Student: A lysine juts from one of the target's helices, with a tyrosine of our nanobody lying against it. The target is a phage ABA sandwich domain-containing protein from Bragavirus, possibly just one domain of it.

The target sequence is MISAESVFELNKKVAKKLGLDVVCFRHNFEIRERGSWTIFNPCFNVSQAWDIMYKHNISINFEEGISPAAFKNLKHTAHNVFTFDLEASHENALIAAMLVFVGE

The starting nanobody is EVQLVESGGGLVQPGGSLRLSCTASGMIGIIGYAGWYRQAPGNQRELAATIYGDELMVYADSVKGRFTISRDKNTVYLQMNSLKPEDTAVYYCHLSISDYYDNDYDYWGQGTQVTVSS

Co-folded model of the target and the binder:
């Protein structure tokens, strides 16, 4: 299973890229937004991930027999070929989405 | 004081392999994530691979399937297989280290030249 520490580091990078005002608790790998005191965990929180994906043009592709793949700025070209800025795959589709969101 | 020691670069023929390594010494804190970036002459520095914690990786499309990033404690590796002339660049190790107060600091290696040429 995916380590909580790896998820924490990814979620922390996501929060930083969004400019969120958060408190990080390394002892239990938890991140909270300072104003609302809600847990920030887009790798496992669909509503948080959806908002990020929608605002930042992140797509997810599900295909039978392979891990979900996420694409940053997926678009068609004039020759019916897809281009994208970054691609990542993971069994957890939200993790894949966050990987391409923080990637450059 | 943190010091990064990079090694493993050099001259190799197309199709060859190299293994880059980057070791942090004098480190106080935890490596949160690490990566390898590369810069060819006349180009901007670009990401080749990043690893968050020790198991969440992202790769540039141009190296996917050929390069593997990994980490063992304070050492970060980049295994480069099926090398192409287009992989010729200076490769820079990057570490993001969190101190005990959860402040993050970025450290960059000095760079190691990789040249893929007949």
């Amino acid at each position: 299973m995916i380590s909580a520490e790896s998820v924490f580091e990814l979620n922390k990078k996501v929060a930083k890229k969004l400019g969120l005002d958060v408190v990080c608790f390394r002892h239990n790998f938890e991140i909270r937004e300072r104003g609302s005191w809600t847990i920030f965990n887009p790798c496992f929180n669909v509503s948080q991930a959806w908002d990020i994906m929608y605002k930042h043009n992140i797509s997810i592709n599900f295909e039978e027999g392979i891990s979900p793949a996420a694409f940053k700025n997926l678009k068609h070209t004039a020759h019916n070929v897809f281009t994208f800025d970054l691609e990542a795959s993971h069994e957890n589709a939200l993790i894949a989405a966050m990987l391409v969101f923080v990637g450059e | 004081e943190v010091q990064l020691v990079e090694s493993g670069g050099g001259l190799v023929q197309p199709g060859g392999s190299l293994r880059l390594s980057c070791t942090a010494s004098g480190m106080i804190g935890i490596i949160g994530y690490a990566g390898w970036y590369r810069q060819a002459p006349g180009n901007q520095r670009e990401l080749a691979a990043t690893i968050y914690g020790d198991e969440l990786m992202v790769y540039a499309d141009s190296v996917k399937g050929r390069f593997t990033i990994s980490r063992d404690k304070n050492t970060v590796y980049l295994q480069m297989n099926s090398l192409k002339p287009e992989d010729t660049a200076v490769y820079y190790c990057h570490l993001s280290i969190s101190d005990y107060y959860d402040n993050d600091y970025d450290y960059w290696g000095q760079g190691t030249q990789v040249t893929v040429s007949s």

Tutor: That lysine is K13. We number each chain sequentially, without an antibody numbering scheme. Mutations are always in the nanobody, and the residues they contact are the target's. Every structure and effect here is a computed prediction about the interface, not a measurement.

Student: Then take that tyrosine, in CDR1, which rests against K13 and hydrogen bonds to it. What does Y33N do?

Tutor: It is expected to enhance affinity, so it becomes the best design so far. N33 only grazes E9 and K13. In CDR3, D106 gains a salt bridge to K16, while D102 loses its bridges to K12 and R26. Removing the ring may let the loops settle differently, though the contacts alone don't explain the gain.

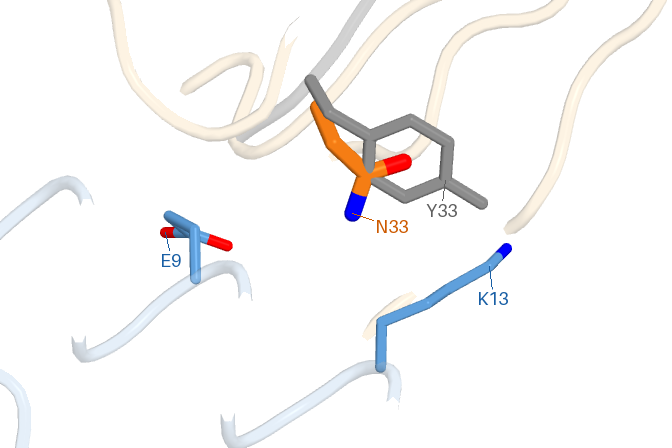
Y33N beside target E9 and K13, with the old side chain gray, the new one orange and target residues blue. These views use one predicted model apiece and draw its polar contacts as dashes; the discussion ignores those that don't recur across predictions.

Student: On that design, what about G53F with D104E? G53 in CDR2 brushes S6 and E9, and D104 in CDR3 forms a salt bridge with K12.

Tutor: The pair is expected to reduce affinity sharply, and the complex can't be modelled reliably. A phenyl ring may crowd the helix, or the longer acid may sit badly, but we can't separate the two.

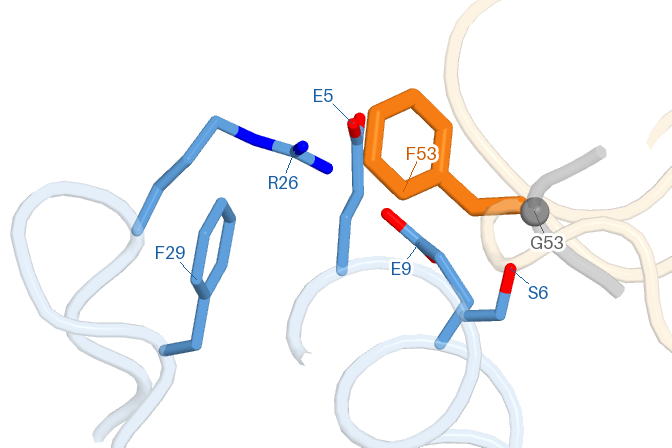
G53F laid onto the earlier design's pose, near target E5, S6 and E9.

Student: L56 in CDR2 nestles among I2, S6, L10 and I95, and S98 in CDR3 hydrogen bonds to K12. How do L56I and S98D fare?

Tutor: We expect a large reduction in affinity, again without a trustworthy placement. Isoleucine branches closer to the backbone and may suit that greasy patch less well, while aspartate adds charge to an already acidic loop. Either could be responsible.

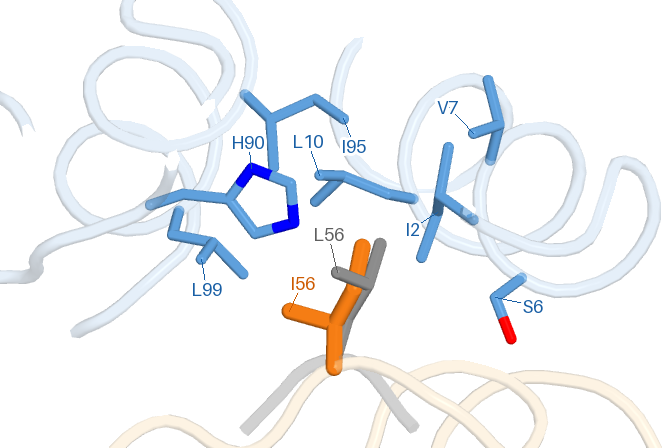
L56I laid onto the earlier design's pose, among target I2, L10, I95 and L99.

Student: And S98V alone, at the serine that bonds to K12?

Tutor: That mutation is expected to reduce affinity greatly. Valine only skims E9 and K12, and framework D61 loses contact with F84. The likely cost is the hydroxyl, since valine offers the lysine no hydrogen bond.

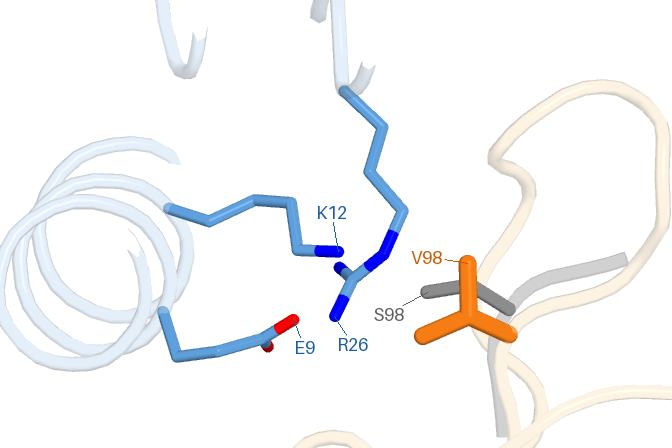
S98V near target E9, K12 and R26.

Student: G32 in CDR1 lightly touches E9, and Y52 in CDR2 lies across L10, K13, L99 and V102. What about G32S with Y52I?

Tutor: Affinity is expected to fall a long way. S32 rests on E9, and I52 meets E9, L10 and K13 but falls short of L99 and V102. The D106 bridge to K16 goes, as does the bond from framework K64 to the E87 backbone. The interface seems to shift, but neither mutation is isolated.

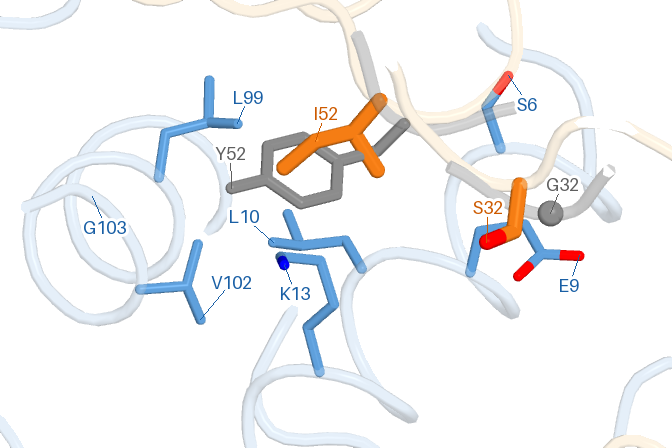
Y52I and G32S, with target E9, L10, K13, L99 and V102.

Student: Suppose Y52I comes with N33S instead, replacing the asparagine that grazes E9 and K13?

Tutor: This variant is expected to enhance affinity, and both mutations carry forward. S33 sits against K13 and hydrogen bonds to it, while I52 again meets E9, L10 and K13. E55 in CDR2 gains a hydrogen bond to S6 as D54 loses its own. A small polar partner for K13 plausibly helps, and the loss of the ring at 52 is evidently tolerable here.

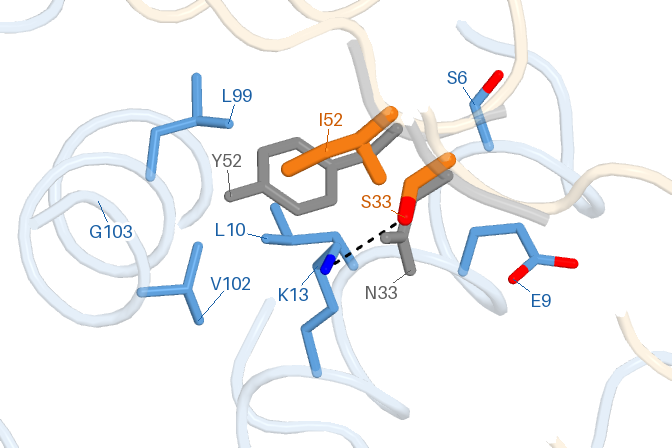
Y52I and N33S, with target E9, L10, K13, L99 and V102.

Student: E55 now leans on I2 and S6 and hydrogen bonds to S3 and S6, while Y59 in CDR2 just reaches L86 and E87. What do E55V and Y59L do?

Tutor: Together they are expected to reduce affinity. V55 keeps only faint contact with I2 and S6, and L59 with L86. D54 regains bonds to S6, apparently without making up the difference. I suspect the missing carboxylate, which suits those serines, though Y59L may contribute.

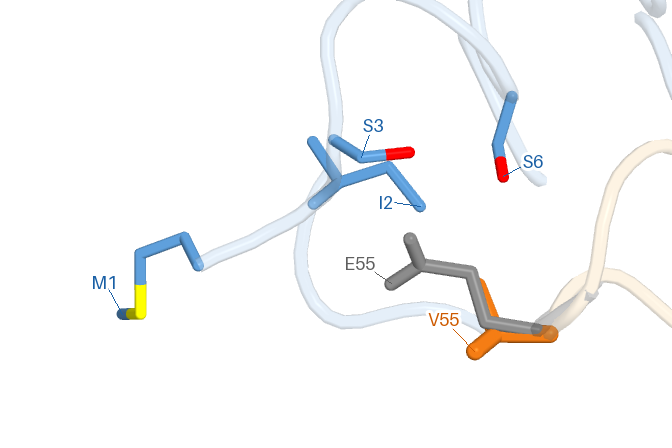
E55V beside target M1, I2, S3 and S6.

Student: What about G32N with S33V? G32 still brushes E9, and S33 bonds to K13.

Tutor: A steep reduction in affinity is expected. N32 presses on E9, and V33 touches K13 without a hydrogen bond. I30 in CDR1 loses R26, and D102 loses C24 and the R26 backbone. The missing hydroxyl or the added bulk could be unsettling both loops.

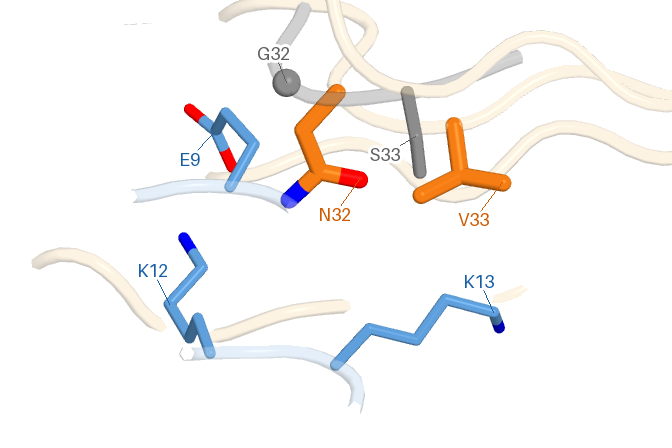
S33V and G32N near target E9, K12 and K13.

Student: I30 rests on R26, and L56 contacts I2, S6, L10, I95 and L99. How does I30R with L56I compare?

Tutor: It is expected to reduce affinity substantially. R30 still touches R26, but brings positive charge close to it and to K12. I56 loses I95, and E55 loses its bonds to the S3 and S6 side chains. Repulsion and a poorer hydrophobic fit are both plausible.

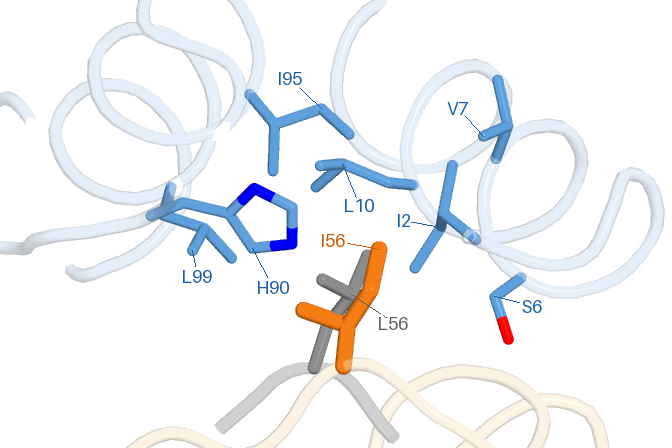
L56I among target I2, S6, L10, I95 and L99.

Student: Back at the glycine that skims S6 and E9, what does G53N do alone?

Tutor: Affinity is expected to stay about the same, so it isn't adopted. N53 lies against E5, S6 and E9 and hydrogen bonds to S6, and framework L47 reaches L86. However, L56 loses S6 and D102 loses C24, so gains and losses may cancel.

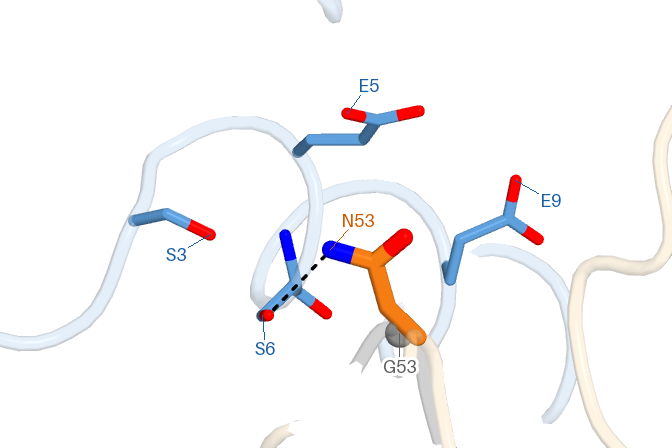
G53N beside target S3, E5, S6 and E9.

Student: And G32S alone, at the glycine next to E9?

Tutor: That is expected to reduce affinity. S32 hydrogen bonds to E9 and K13, and S96 in CDR3 also bonds to K13. But D106 loses its bridge to K16, D104 lies less closely against K12, and D102 loses its bond to the R26 backbone. The new bonds may come at CDR3's expense.

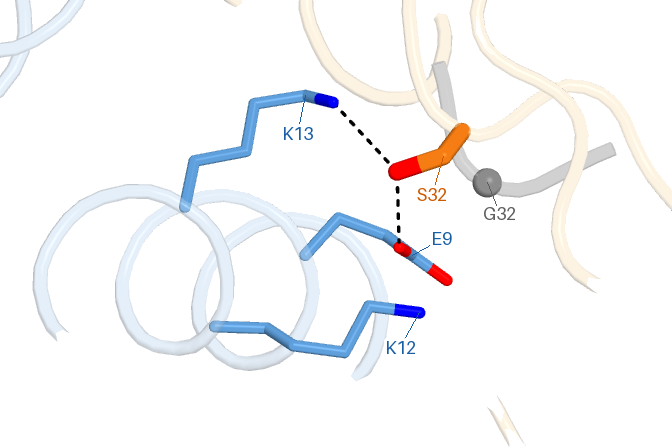
G32S near target E9, K12 and K13.

Student: What if G32S and G53N come together, replacing both glycines that brush E9?

Tutor: The combination is expected to enhance affinity, and it becomes the best design so far. N53 again contacts E5, S6 and E9 and bonds to S6, while S32 now only grazes E9 and K13. S96 bonds to K13, D102 reaches F8, L47 reaches L86, and the K16 bridge survives. I30 loses R26, and I52 keeps only K13. Neither mutation helps alone, so perhaps N53 seats the nanobody in a way that accommodates S32.

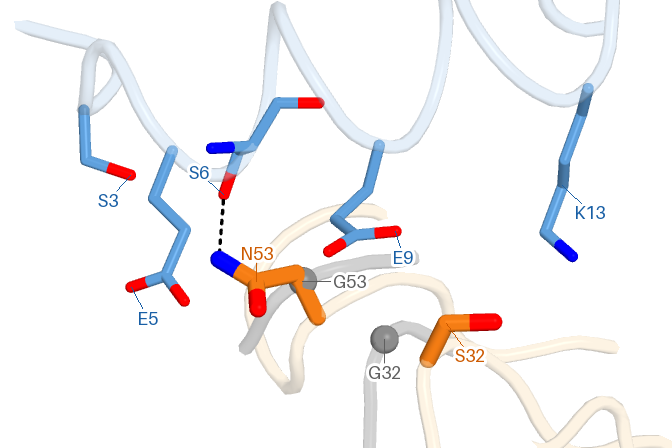
G53N and G32S, with target E5, S6, E9 and K13.

Student: The nanobody's D104 sits near E9, bridges to K12 and bonds to K16 through its backbone, and D106 bridges to K16. What about D104W with D106S?

Tutor: We expect affinity to drop heavily. W104 lies against K16, and S106 makes no lasting contact. Losing the salt bridges to these lysines probably outweighs any relief of repulsion from E9.

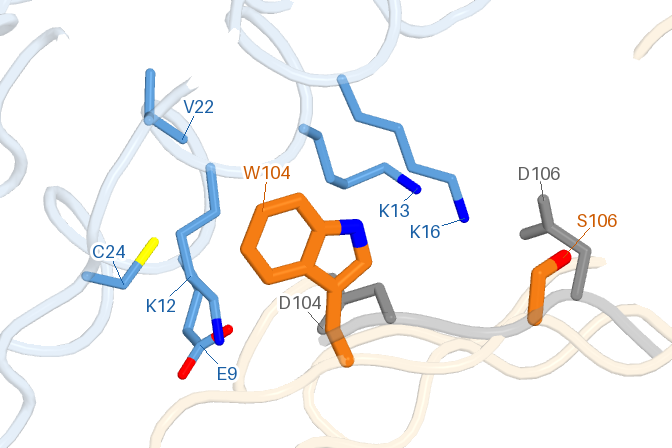
D104W and D106S, with target E9, K12, K13 and K16.

Student: N53 contacts E5, S6 and E9, and S96 bonds to K13. How do N53Q and S96R fare?

Tutor: They are expected to reduce affinity by a wide margin. Q53 loses E5 and the hydrogen bond to S6. R96 forms a salt bridge with the target's E104 but puts positive charge beside K13, and S98 loses its bond to K12. An overlong amide and charge repulsion could each play a part.

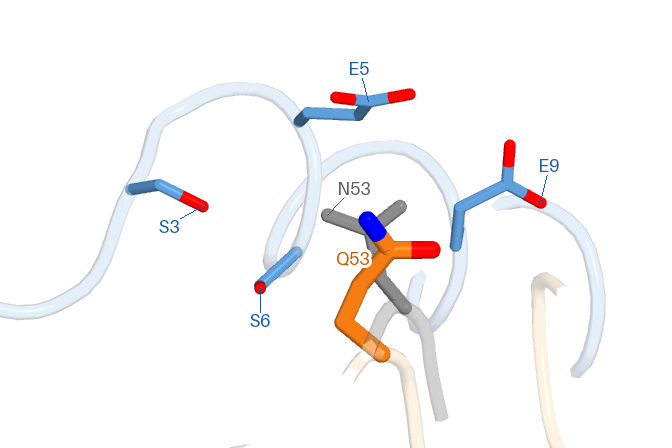
N53Q beside target S3, E5, S6 and E9.

Student: What about S32H with E55N? S32 grazes E9 and K13, and E55 bonds to S3 and S6.

Tutor: A major reduction in affinity is expected, and no dependable binding arrangement emerges. Histidine may be too large there, or the shorter, neutral asparagine may miss the serines.

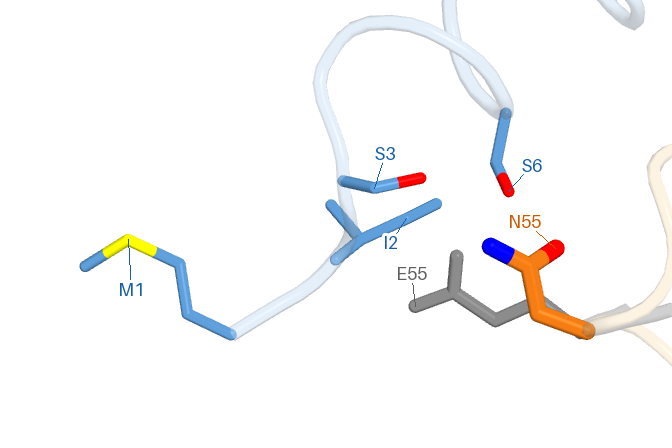
E55N laid onto the earlier design's pose, near target I2, S3 and S6.

Student: S33 hydrogen bonds to K13, and N53 to S6. What do S33D and N53T do?

Tutor: This variant is expected to reduce affinity. D33 forms a salt bridge with K13, and T53 keeps the asparagine's contacts. Yet S96 loses its bond to K13, and D104 its backbone bond to K16. Aspartate may compete for the lysine, but the local contacts don't clearly explain the decline.

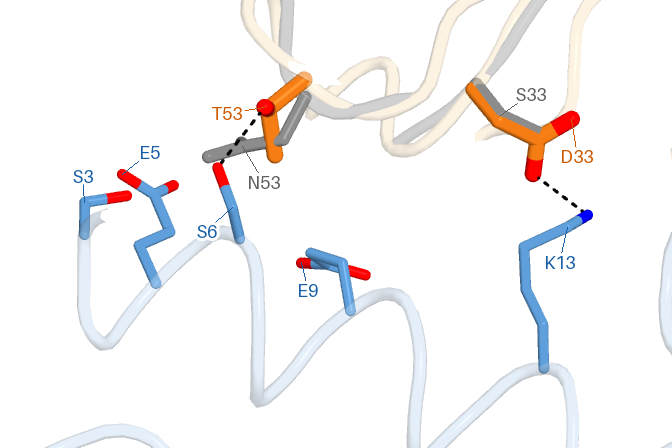
N53T and S33D, with target E5, S6, E9 and K13.

Student: In CDR2, I52 touches K13, and V58 lies on L86 and L99. What about I52L with V58I?

Tutor: Affinity is expected to be greatly reduced. L52 adds E9 and L10, I58 keeps the same partners, and S33 sits less snugly against K13. Those changes hardly account for so large an effect.

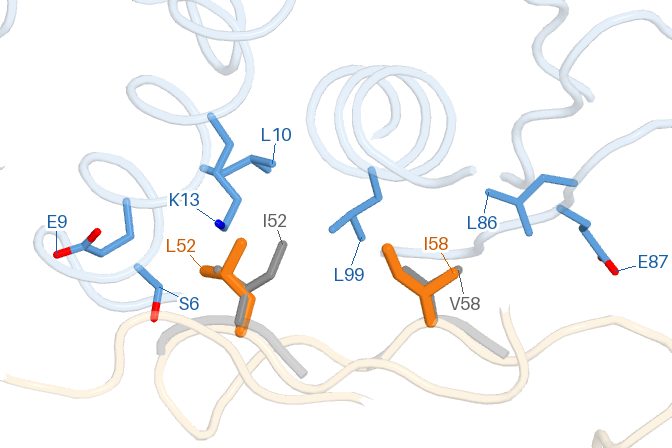
I52L and V58I, with target E9, L10, K13, L86 and L99.

Student: And L56E, where the leucine now sits among I2, L10 and L99?

Tutor: It is expected to reduce affinity severely, and the nanobody can no longer be placed with confidence. The likely reason is the cost of burying a carboxylate among hydrophobic side chains.

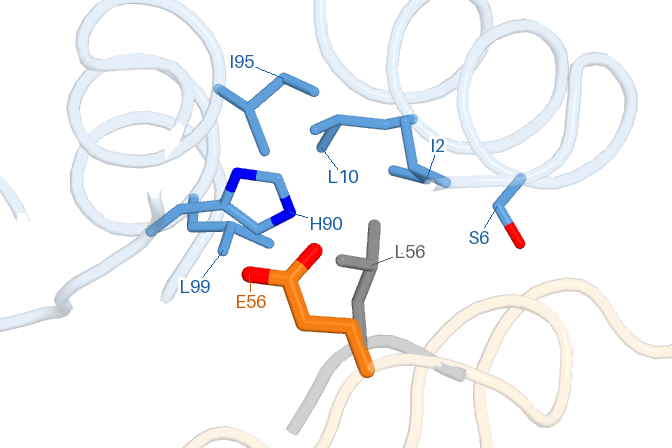
L56E laid onto the earlier design's pose, among target I2, L10, I95 and L99.

Student: What about N53W with E55R? N53 bonds to S6, and E55 to both S3 and S6.

Tutor: Here we expect a large reduction in affinity, with no reliable model of the complex. Tryptophan may crowd the helix, and arginine can't accept hydrogen bonds as glutamate does. Their shares are unknown.

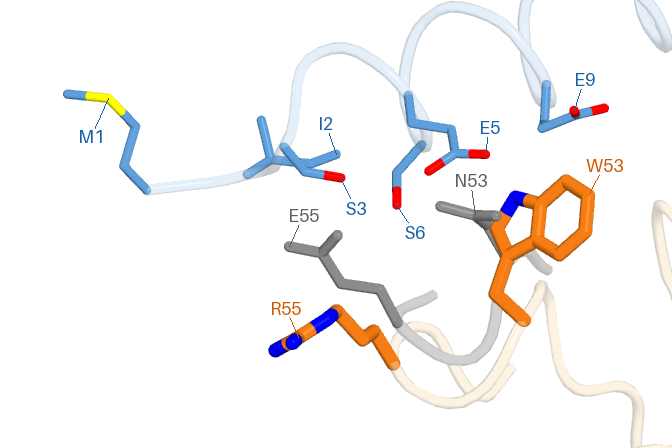
N53W and E55R laid onto the earlier design's pose, near target S3, E5, S6 and E9.

Student: So which design is best overall?

Tutor: The one carrying G32S, Y33S, Y52I and G53N relative to the start. It is expected to enhance affinity greatly, and its interface is predicted with confidence.

Its sequence is EVQLVESGGGLVQPGGSLRLSCTASGMIGIISSAGWYRQAPGNQRELAATIINDELMVYADSVKGRFTISRDKNTVYLQMNSLKPEDTAVYYCHLSISDYYDNDYDYWGQGTQVTVSS

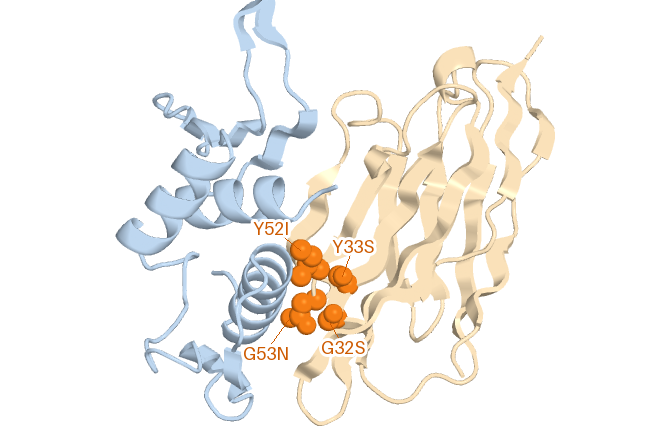
The final complex, with the target pale blue, the nanobody pale orange and the side chains that differ from the start as orange spheres.

Student: What does this target want from a binder?

Tutor: The predictions favor small polar partners for its lysines: serines at nanobody positions 33 and 96 for K13, and at 98 for K12. They also favor acids in CDR3, with D102 facing K12 and R26, D104 facing K12, and D106 facing K16.

In CDR2, they favor leucine at 56 against the target's I2, L10 and L99, valine at 58 against L86 and L99, and isoleucine at 52 alongside serine at 33. Glutamate at 55 suits S3 and S6, and asparagine at 53 suits S6, though it pays off only together with serine at 32. Framework L47, D61 and K64 extend the interface over the target's F84, L86 and E87.

They disfavor charge at 56 and a nonpolar side chain at 98. On the weaker evidence of paired mutations, they also disfavor bulky rings at 32 and 53, positive charge near the target's K12, K13 and R26, and removing the acids at 55, 104 and 106. Even conservative swaps and extra hydrogen bonds need judging by what they do to the rest of the interface.